An aspartate sits in a loop just past the end of a strand, a negative charge among the leucines and small residues of this site. The target is the bacterial large ribosomal subunit protein bL21, and the binder is a nanobody.

Target sequence: MSYAIIKTGGKQYRVRQGDRLRVEKLAGDVGAEISLDSVLALGGGADLKLGDGLGLVTAKILAHGRGRKIRIWKSKRRKGYEKRQGHRQSYTEIQITALPA

Starting nanobody: QVQLQESGGGLVQPGGSLRLSCAASGSTFDNYHVGWYRQVPGKERELVATIFSDGRLDFADSARGRFTISRGNAKNTVYLQMNNLKPEDTAVYYCWSAEARGIRPMTWGQGTQVTVSS

A model of the two together, with the target as the first chain:
Amino acid sequence: MSYAIIKTGGKQYRVRQGDRLRVEKLAGDVGAEISLDSVLALGGGADLKLGDGLGLVTAKILAHGRGRKIRIWKSKRRKGYEKRQGHRQSYTEIQITALPA
Amino acid sequence: QVQLQESGGGLVQPGGSLRLSCAASGSTFDNYHVGWYRQVPGKERELVATIFSDGRLDFADSARGRFTISRGNAKNTVYLQMNNLKPEDTAVYYCWSAEARGIRPMTWGQGTQVTVSS
Repeated sequence: MSYAIIKTGGKQYRVRQGDRLRVEKLAGDVGAEISLDSVLALGGGADLKLGDGLGLVTAKILAHGRGRKIRIWKSKRRKGYEKRQGHRQSYTEIQITALPA
Repeated sequence: QVQLQESGGGLVQPGGSLRLSCAASGSTFDNYHVGWYRQVPGKERELVATIFSDGRLDFADSARGRFTISRGNAKNTVYLQMNNLKPEDTAVYYCWSAEARGIRPMTWGQGTQVTVSS
């Protein structure tokens, strides 16, 4: 089965058609179709293709959310106040609908 | 906001040709990827042809060698030239576009019917 390596939010993902994955928050409404033109590799065929601009991956936005932040709490009691409201990372769940031919 | 209008569909005999047009209103296709899907009722959409913002072209295997895609002199228009049409090319053809650079929402037109009668 063919796969693509895509880059979004500074991370790379190996994806196949139909895959569901969480990525860094994307703009767009749930249900919207999106294009991803940052395709770095295509594989699963006779040869691995590497480069830039290898094609277009399309996907559908399934959900937006915030993941559970892994809290590193030092066992030494923290004196005073501490709040880290921005520790949870926003994500978007997408389903891959098409890969480059 | 870009809105897309397809035209040029119709009835044609096998072996014939049609030229589909996709026009953007309110903007141009500068820095946009533009392409065509087709839909046969009850089947998944098929990505037929794409012209990338940098001018590269991509085609489905079913279209390669028979279809061409080009940008018009007007910067808001893209054409799909379909030659040597076959009955299996019968479908509703949709223009779509998305801004280049990164991950962008896709915009779709209303569709235009192409019918190749055997």

Every structure here is a model and every effect on binding a computed estimate, with none tested by experiment. Numbering runs sequentially along each chain and follows no antibody scheme. The site includes the target's strand from A32 to L36, the adjoining D37, the stretch from G53 to T58, and the chain end at P100 and A101. Each variant is compared with the reference, the best design so far, which initially is the starting nanobody.

A100->Y + P105->S, both in the binder's CDR3, is inferior by the score. Neither the starting design nor this variant settles into a reliable pose, so there are no contacts to explain the difference. Both edits are dropped.

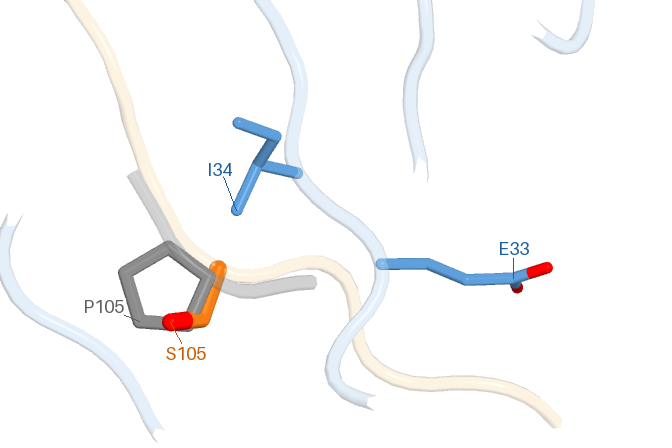
P105->S beside target E33 and I34, with the old side chain in gray, the new one in orange and target residues in blue. These views use one predicted model apiece and draw its polar contacts as dashes; a bond that most other predictions lack is treated as absent in the text.

Y32->H + P105->I is expected to enhance affinity greatly, and a credible pose now appears. In CDR3, the binder's I105 rests against target G28, while its H32, in CDR1, makes no consistent contact. Replacing proline adds a backbone NH and frees the chain, which may help CDR3 lie along the target's strand, but the two edits cannot be credited separately. The pair becomes the reference.

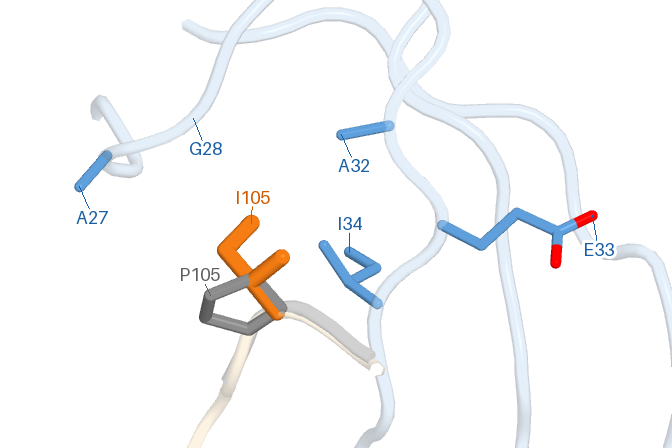
P105->I with target A27, G28, A32, E33 and I34.

M106->S is far inferior by the score. In the reference, this CDR3 methionine forms a backbone-to-backbone hydrogen bond with target E33 and lies across E33, I34, S35 and T58. With serine, the pose becomes uncertain. Serine could make the same backbone bond, so the likely loss is the long, nonpolar side chain covering the strand.

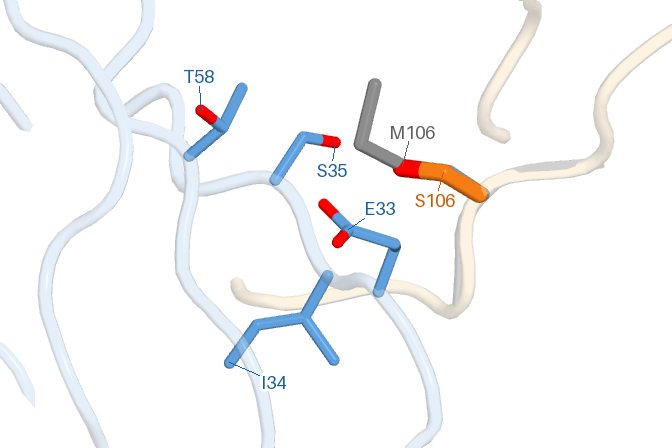
M106->S with target E33, I34, S35 and T58.

With R56->N in CDR2, expected affinity falls sharply. The binder's arginine hydrogen bonds to the backbone of target G53, whereas the asparagine variant has no dependable placement. Asparagine can also donate hydrogen bonds, but it is uncharged and may be too short to reach this loop.

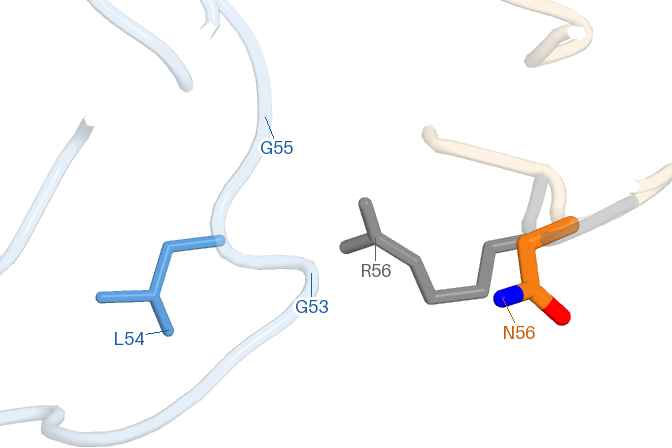
R56->N with target G53, L54 and G55.

A98->G, near the start of CDR3, is much inferior by the score. The binder's alanine only grazes target S35, yet the model loses confidence in the pose without it. So light a contact hardly explains the result; glycine may instead loosen the base of the loop.

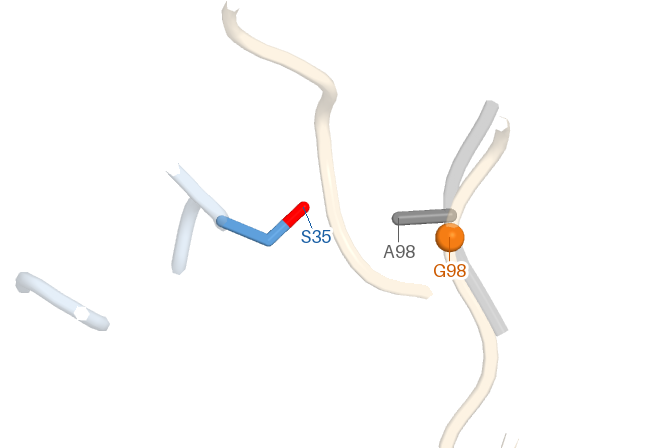
A98->G with target S35.

I103->V is expected to enhance affinity. This CDR3 isoleucine nestles against target T8, L26, I34 and L36, and valine keeps the three hydrophobic partners while giving up T8. Elsewhere, the binder's H33 gains contact with target L56, and its I105 eases away from target G28. A branched side chain one carbon smaller perhaps lets the loop seat better on this nonpolar patch. V103 joins the reference.

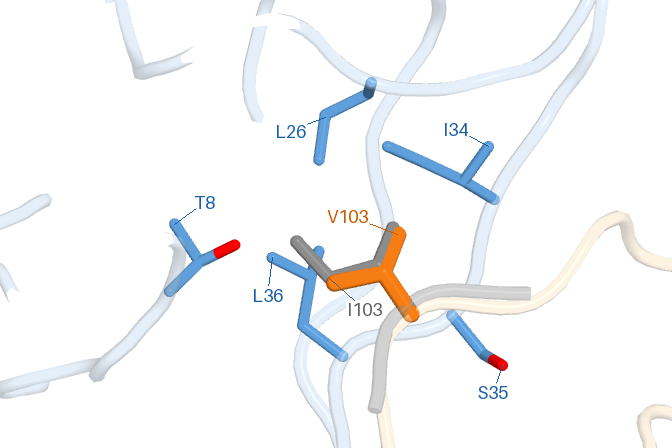
I103->V with target T8, L26, I34, S35 and L36.

The pair D58->E + R104->W is far inferior by the score. In the reference, the binder's D58 in CDR2 brushes target P100 and A101, and its R104 in CDR3 pairs backbone to backbone with target S35. The variant has no trustworthy pose, and this comparison alone cannot say which edit is responsible.

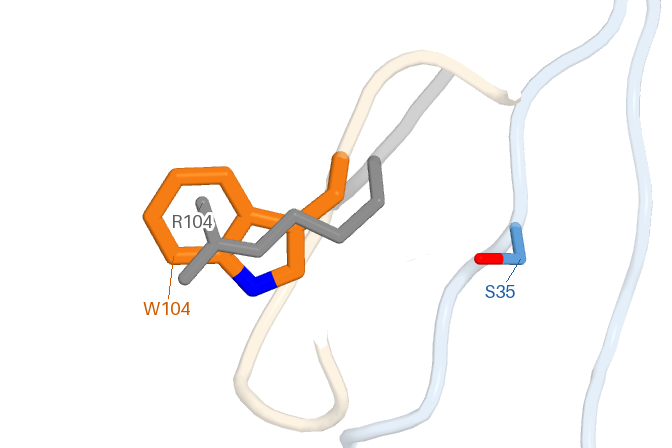
R104->W with target S35.

R56->V is expected to reduce affinity greatly. The binder's hydrogen bond to the backbone of target G53 disappears along with any well-defined pose. Valine has no side-chain donor, and the shared result with asparagine suggests that this position needs arginine's reach, its charge, or both.

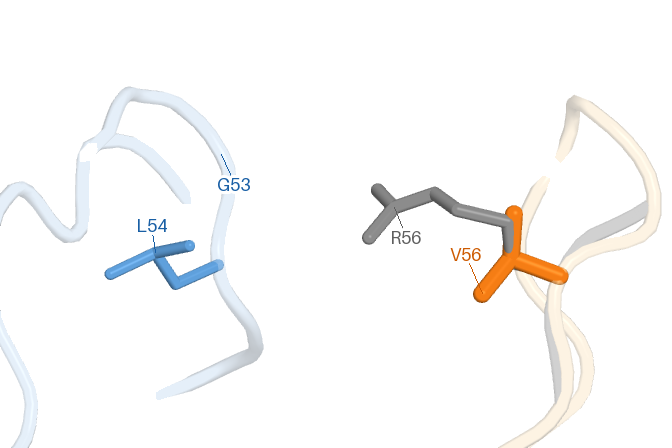
R56->V laid onto the earlier design's pose, with target G53 and L54.

For A98->P, the result is far inferior by the score. The binder's light touch on target S35 gives way to an unresolved pose. Glycine frees the backbone, while proline constrains it and removes its NH. That both do badly suggests alanine supports a particular shape at the base of CDR3.

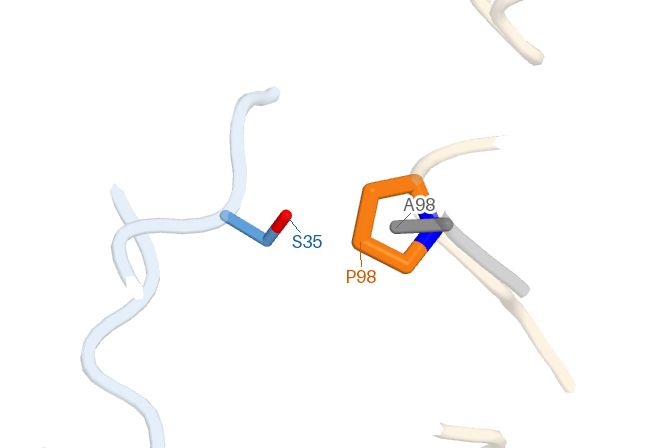
A98->P laid onto the earlier design's pose, with target S35.

H33->G in CDR1 brings a large drop in expected affinity. The binder's histidine hydrogen bonds to target D37 and leans on target L56. Glycine has no side chain for either role, and the complex is no longer modeled with confidence. A polar partner for the aspartate is plausibly the main loss, though added flexibility could contribute.

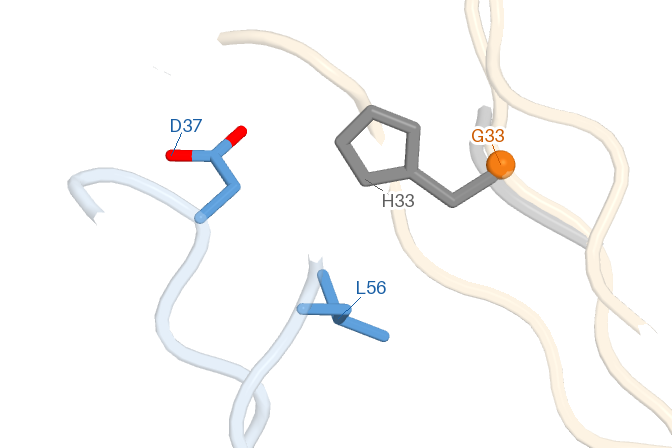
H33->G laid onto the earlier design's pose, with target D37 and L56.

E99->Y in CDR3 is inferior by the score. The binder's glutamate just reaches target S35, while tyrosine finds no stable partner, although the binder's H33 now sits more closely against target D37. The aromatic ring adds bulk without adding interface, but these small contact changes do not clearly account for the decline.

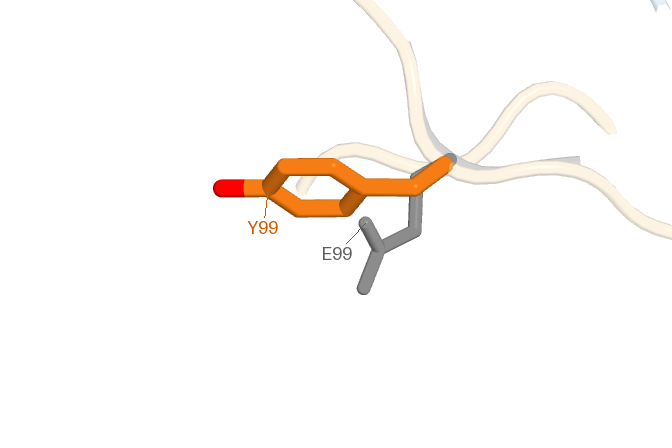
E99->Y, with no target residue close enough to be drawn.

H33->N + R101->H leaves expected affinity about the same. In CDR1, the binder's N33 preserves the hydrogen bond to target D37 but gives up the contact with target L56. In CDR3, its H101 bonds to D37 through the backbone, just as arginine does. Set beside the glycine result, this suggests that hydrogen bonding matters more at binder position 33 than the ring itself. The reference keeps H33 and R101.

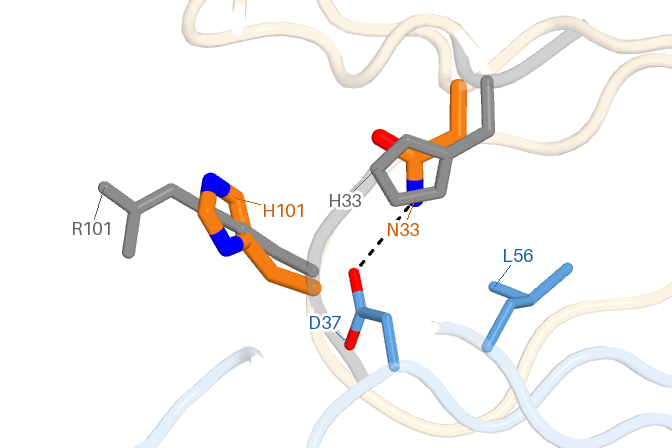
H33->N + R101->H with target D37 and L56.

On its own, R104->W is far inferior by the score. The binder's backbone pairing with target S35 is lost as the pose becomes unreliable. This edit is therefore enough to produce the kind of decline seen when it accompanies D58->E, whose own effect remains unknown. Tryptophan may disturb the strand pairing through its bulk, or arginine's charge may matter near this acidic stretch.

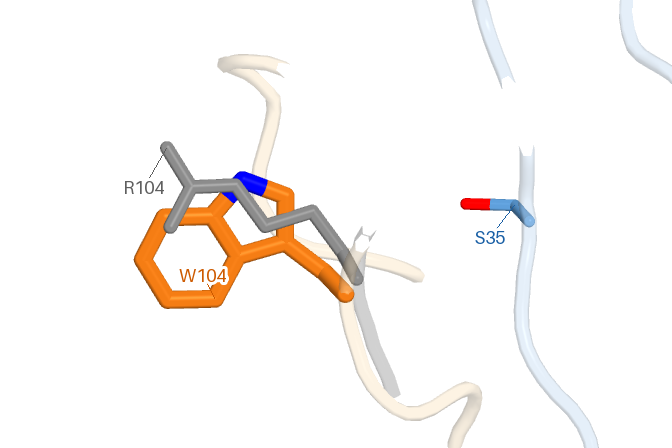
R104->W with target S35.

D58->S + I105->V is expected to reduce affinity. Binder position 58 shifts from skimming target P100 and A101 to skimming G53, L54 and G55. The binder's I105 lightly touches target A27, G28, A32, E33 and I34, whereas valine's contact centers on A32. The framework W108 also loses its hydrogen bond to target E33. Both side chains shrink, and the cost cannot be assigned to either one.

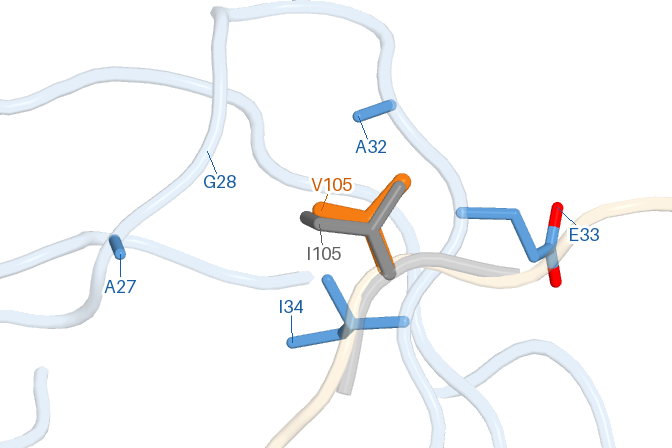
I105->V with target A27, G28, A32, E33 and I34.

R101->K is about level with the reference by the score. Lysine keeps the hydrogen bond from the binder's backbone to target D37. Arginine, lysine and, in a paired edit, histidine all make this bond, so the position of the main chain seems to matter more than the side chain. R101 stays.

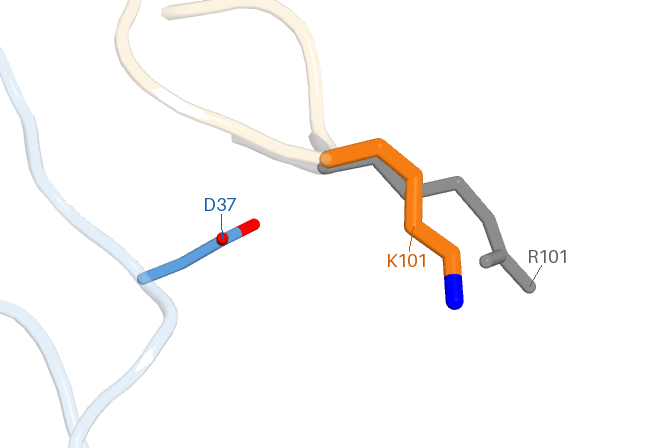
R101->K with target D37.

With F52->L in CDR2, affinity is expected to rise. The binder's phenylalanine presses against target G55 and L56, and leucine touches them only lightly. Meanwhile, the binder's H33 closes in on target D37 and its D58 on target A101, although W108 loses its hydrogen bond to target E33. The smaller side chain may allow its neighbors to settle closer, outweighing the contact it gives up. L52 is carried into the reference.

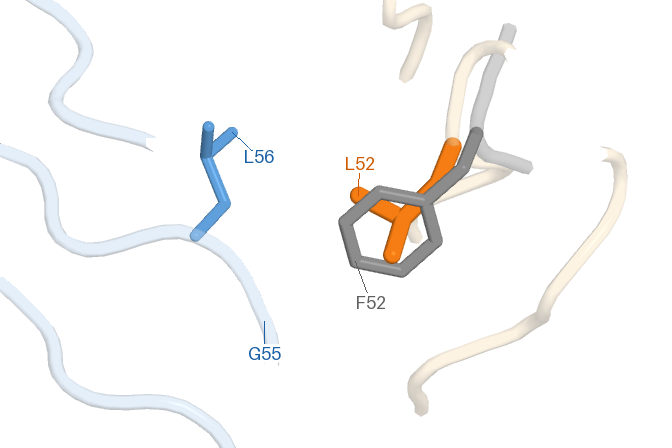
F52->L with target G55 and L56.

G102->L in CDR3 is much inferior by the score. The binder's backbone still hydrogen bonds to target D37 and even adds a bond to that residue's main chain, so the contacts do not explain the loss. One possibility is that the loop needs a backbone conformation that glycine adopts easily and leucine only with strain.

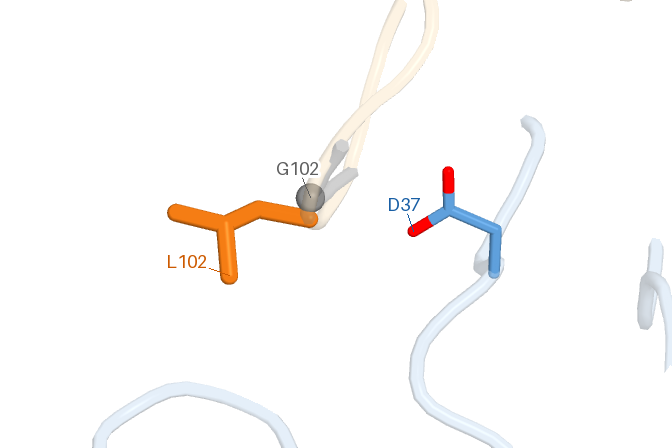
G102->L with target D37.

D58->W is expected to reduce affinity substantially. The binder's aspartate lies against target A101 and hydrogen bonds to its backbone; tryptophan moves both interactions to target P100. The binder's L52 also presses more firmly on target G55 and L56, and its R56 gains a bond to the backbone of target D52. The added contacts do not explain the decline, but the large ring may displace the target's chain end from a better fit.

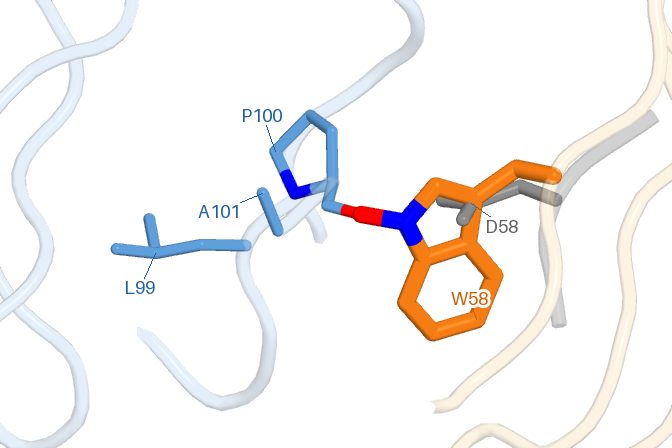
D58->W with target L99, P100 and A101.

M106->R is far inferior by the score. Arginine retains methionine's backbone bond to target E33 and its contacts with E33, I34 and T58. It adds contact with target S35, a salt bridge to E33 and a hydrogen bond to the backbone of I34. These gains may not repay the cost of partly burying a charge. Together with serine, the result points to a need for a side chain that is both long and nonpolar.

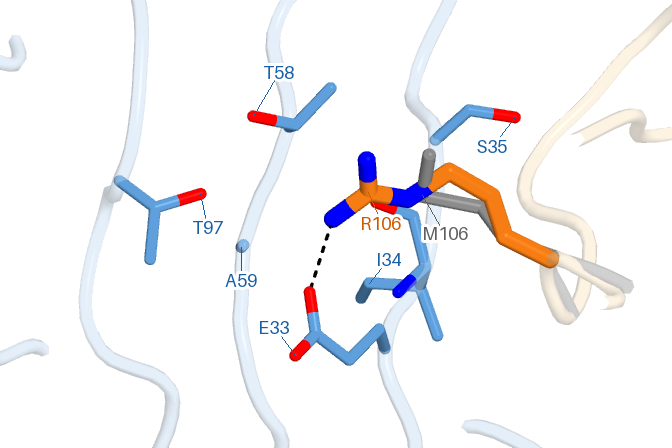
M106->R with target E33, I34, S35, T58, A59 and T97.

The best design overall carries Y32->H + F52->L + I103->V + P105->I. It is far superior to the start by the score, and its interface is predicted with confidence.

Final nanobody: QVQLQESGGGLVQPGGSLRLSCAASGSTFDNHHVGWYRQVPGKERELVATILSDGRLDFADSARGRFTISRGNAKNTVYLQMNNLKPEDTAVYYCWSAEARGVRIMTWGQGTQVTVSS

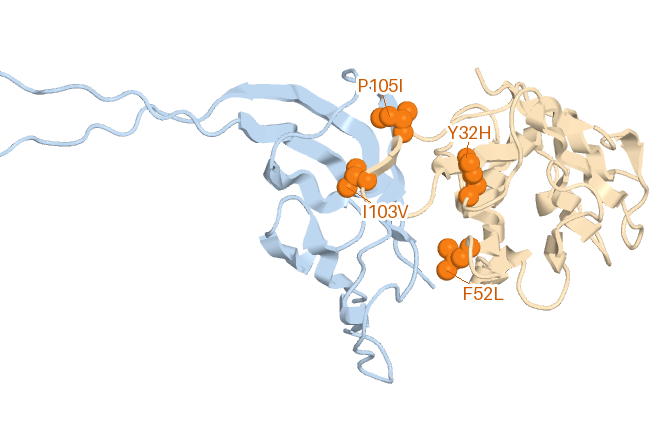
The whole final complex, with the target in pale blue, the binder in pale orange and the side chains that differ from the start as orange spheres.

The predictions favor a binder whose CDR3 runs along the target's strand, with the backbones of R104 and M106 bonded to target S35 and E33. Binder position 103 suits a compact hydrophobic residue against target L26, I34 and L36, and position 106 suits methionine over target E33, I34 and T58. Target D37 takes hydrogen bonds from the binder's backbone at 101 and 102 and from a polar side chain at 33. Binder position 101 tolerates some variety, while glycine is preferred at 102, alanine at 98 and arginine at 104. Isoleucine at 105 and histidine at 32 are supported as a pair.

In CDR2, the models favor leucine at 52, arginine at 56 reaching the backbone of target G53, and aspartate at 58 beside target A101. Further binder contacts, none probed by an edit, come from Y37 to target T58, R45 and W108 to target E33, L47 to target A98, and W96 to target L56.

The predictions argue against shortening the binder's R56 or M106, putting a positive charge at 106, using glycine at 33 or 98 or proline at 98, and introducing bulky residues at 58, 99, 102 or 104. On this target, modest trims of hydrophobic side chains at 52 and 103 are expected to enhance affinity, while extra contacts alone are a poor guide.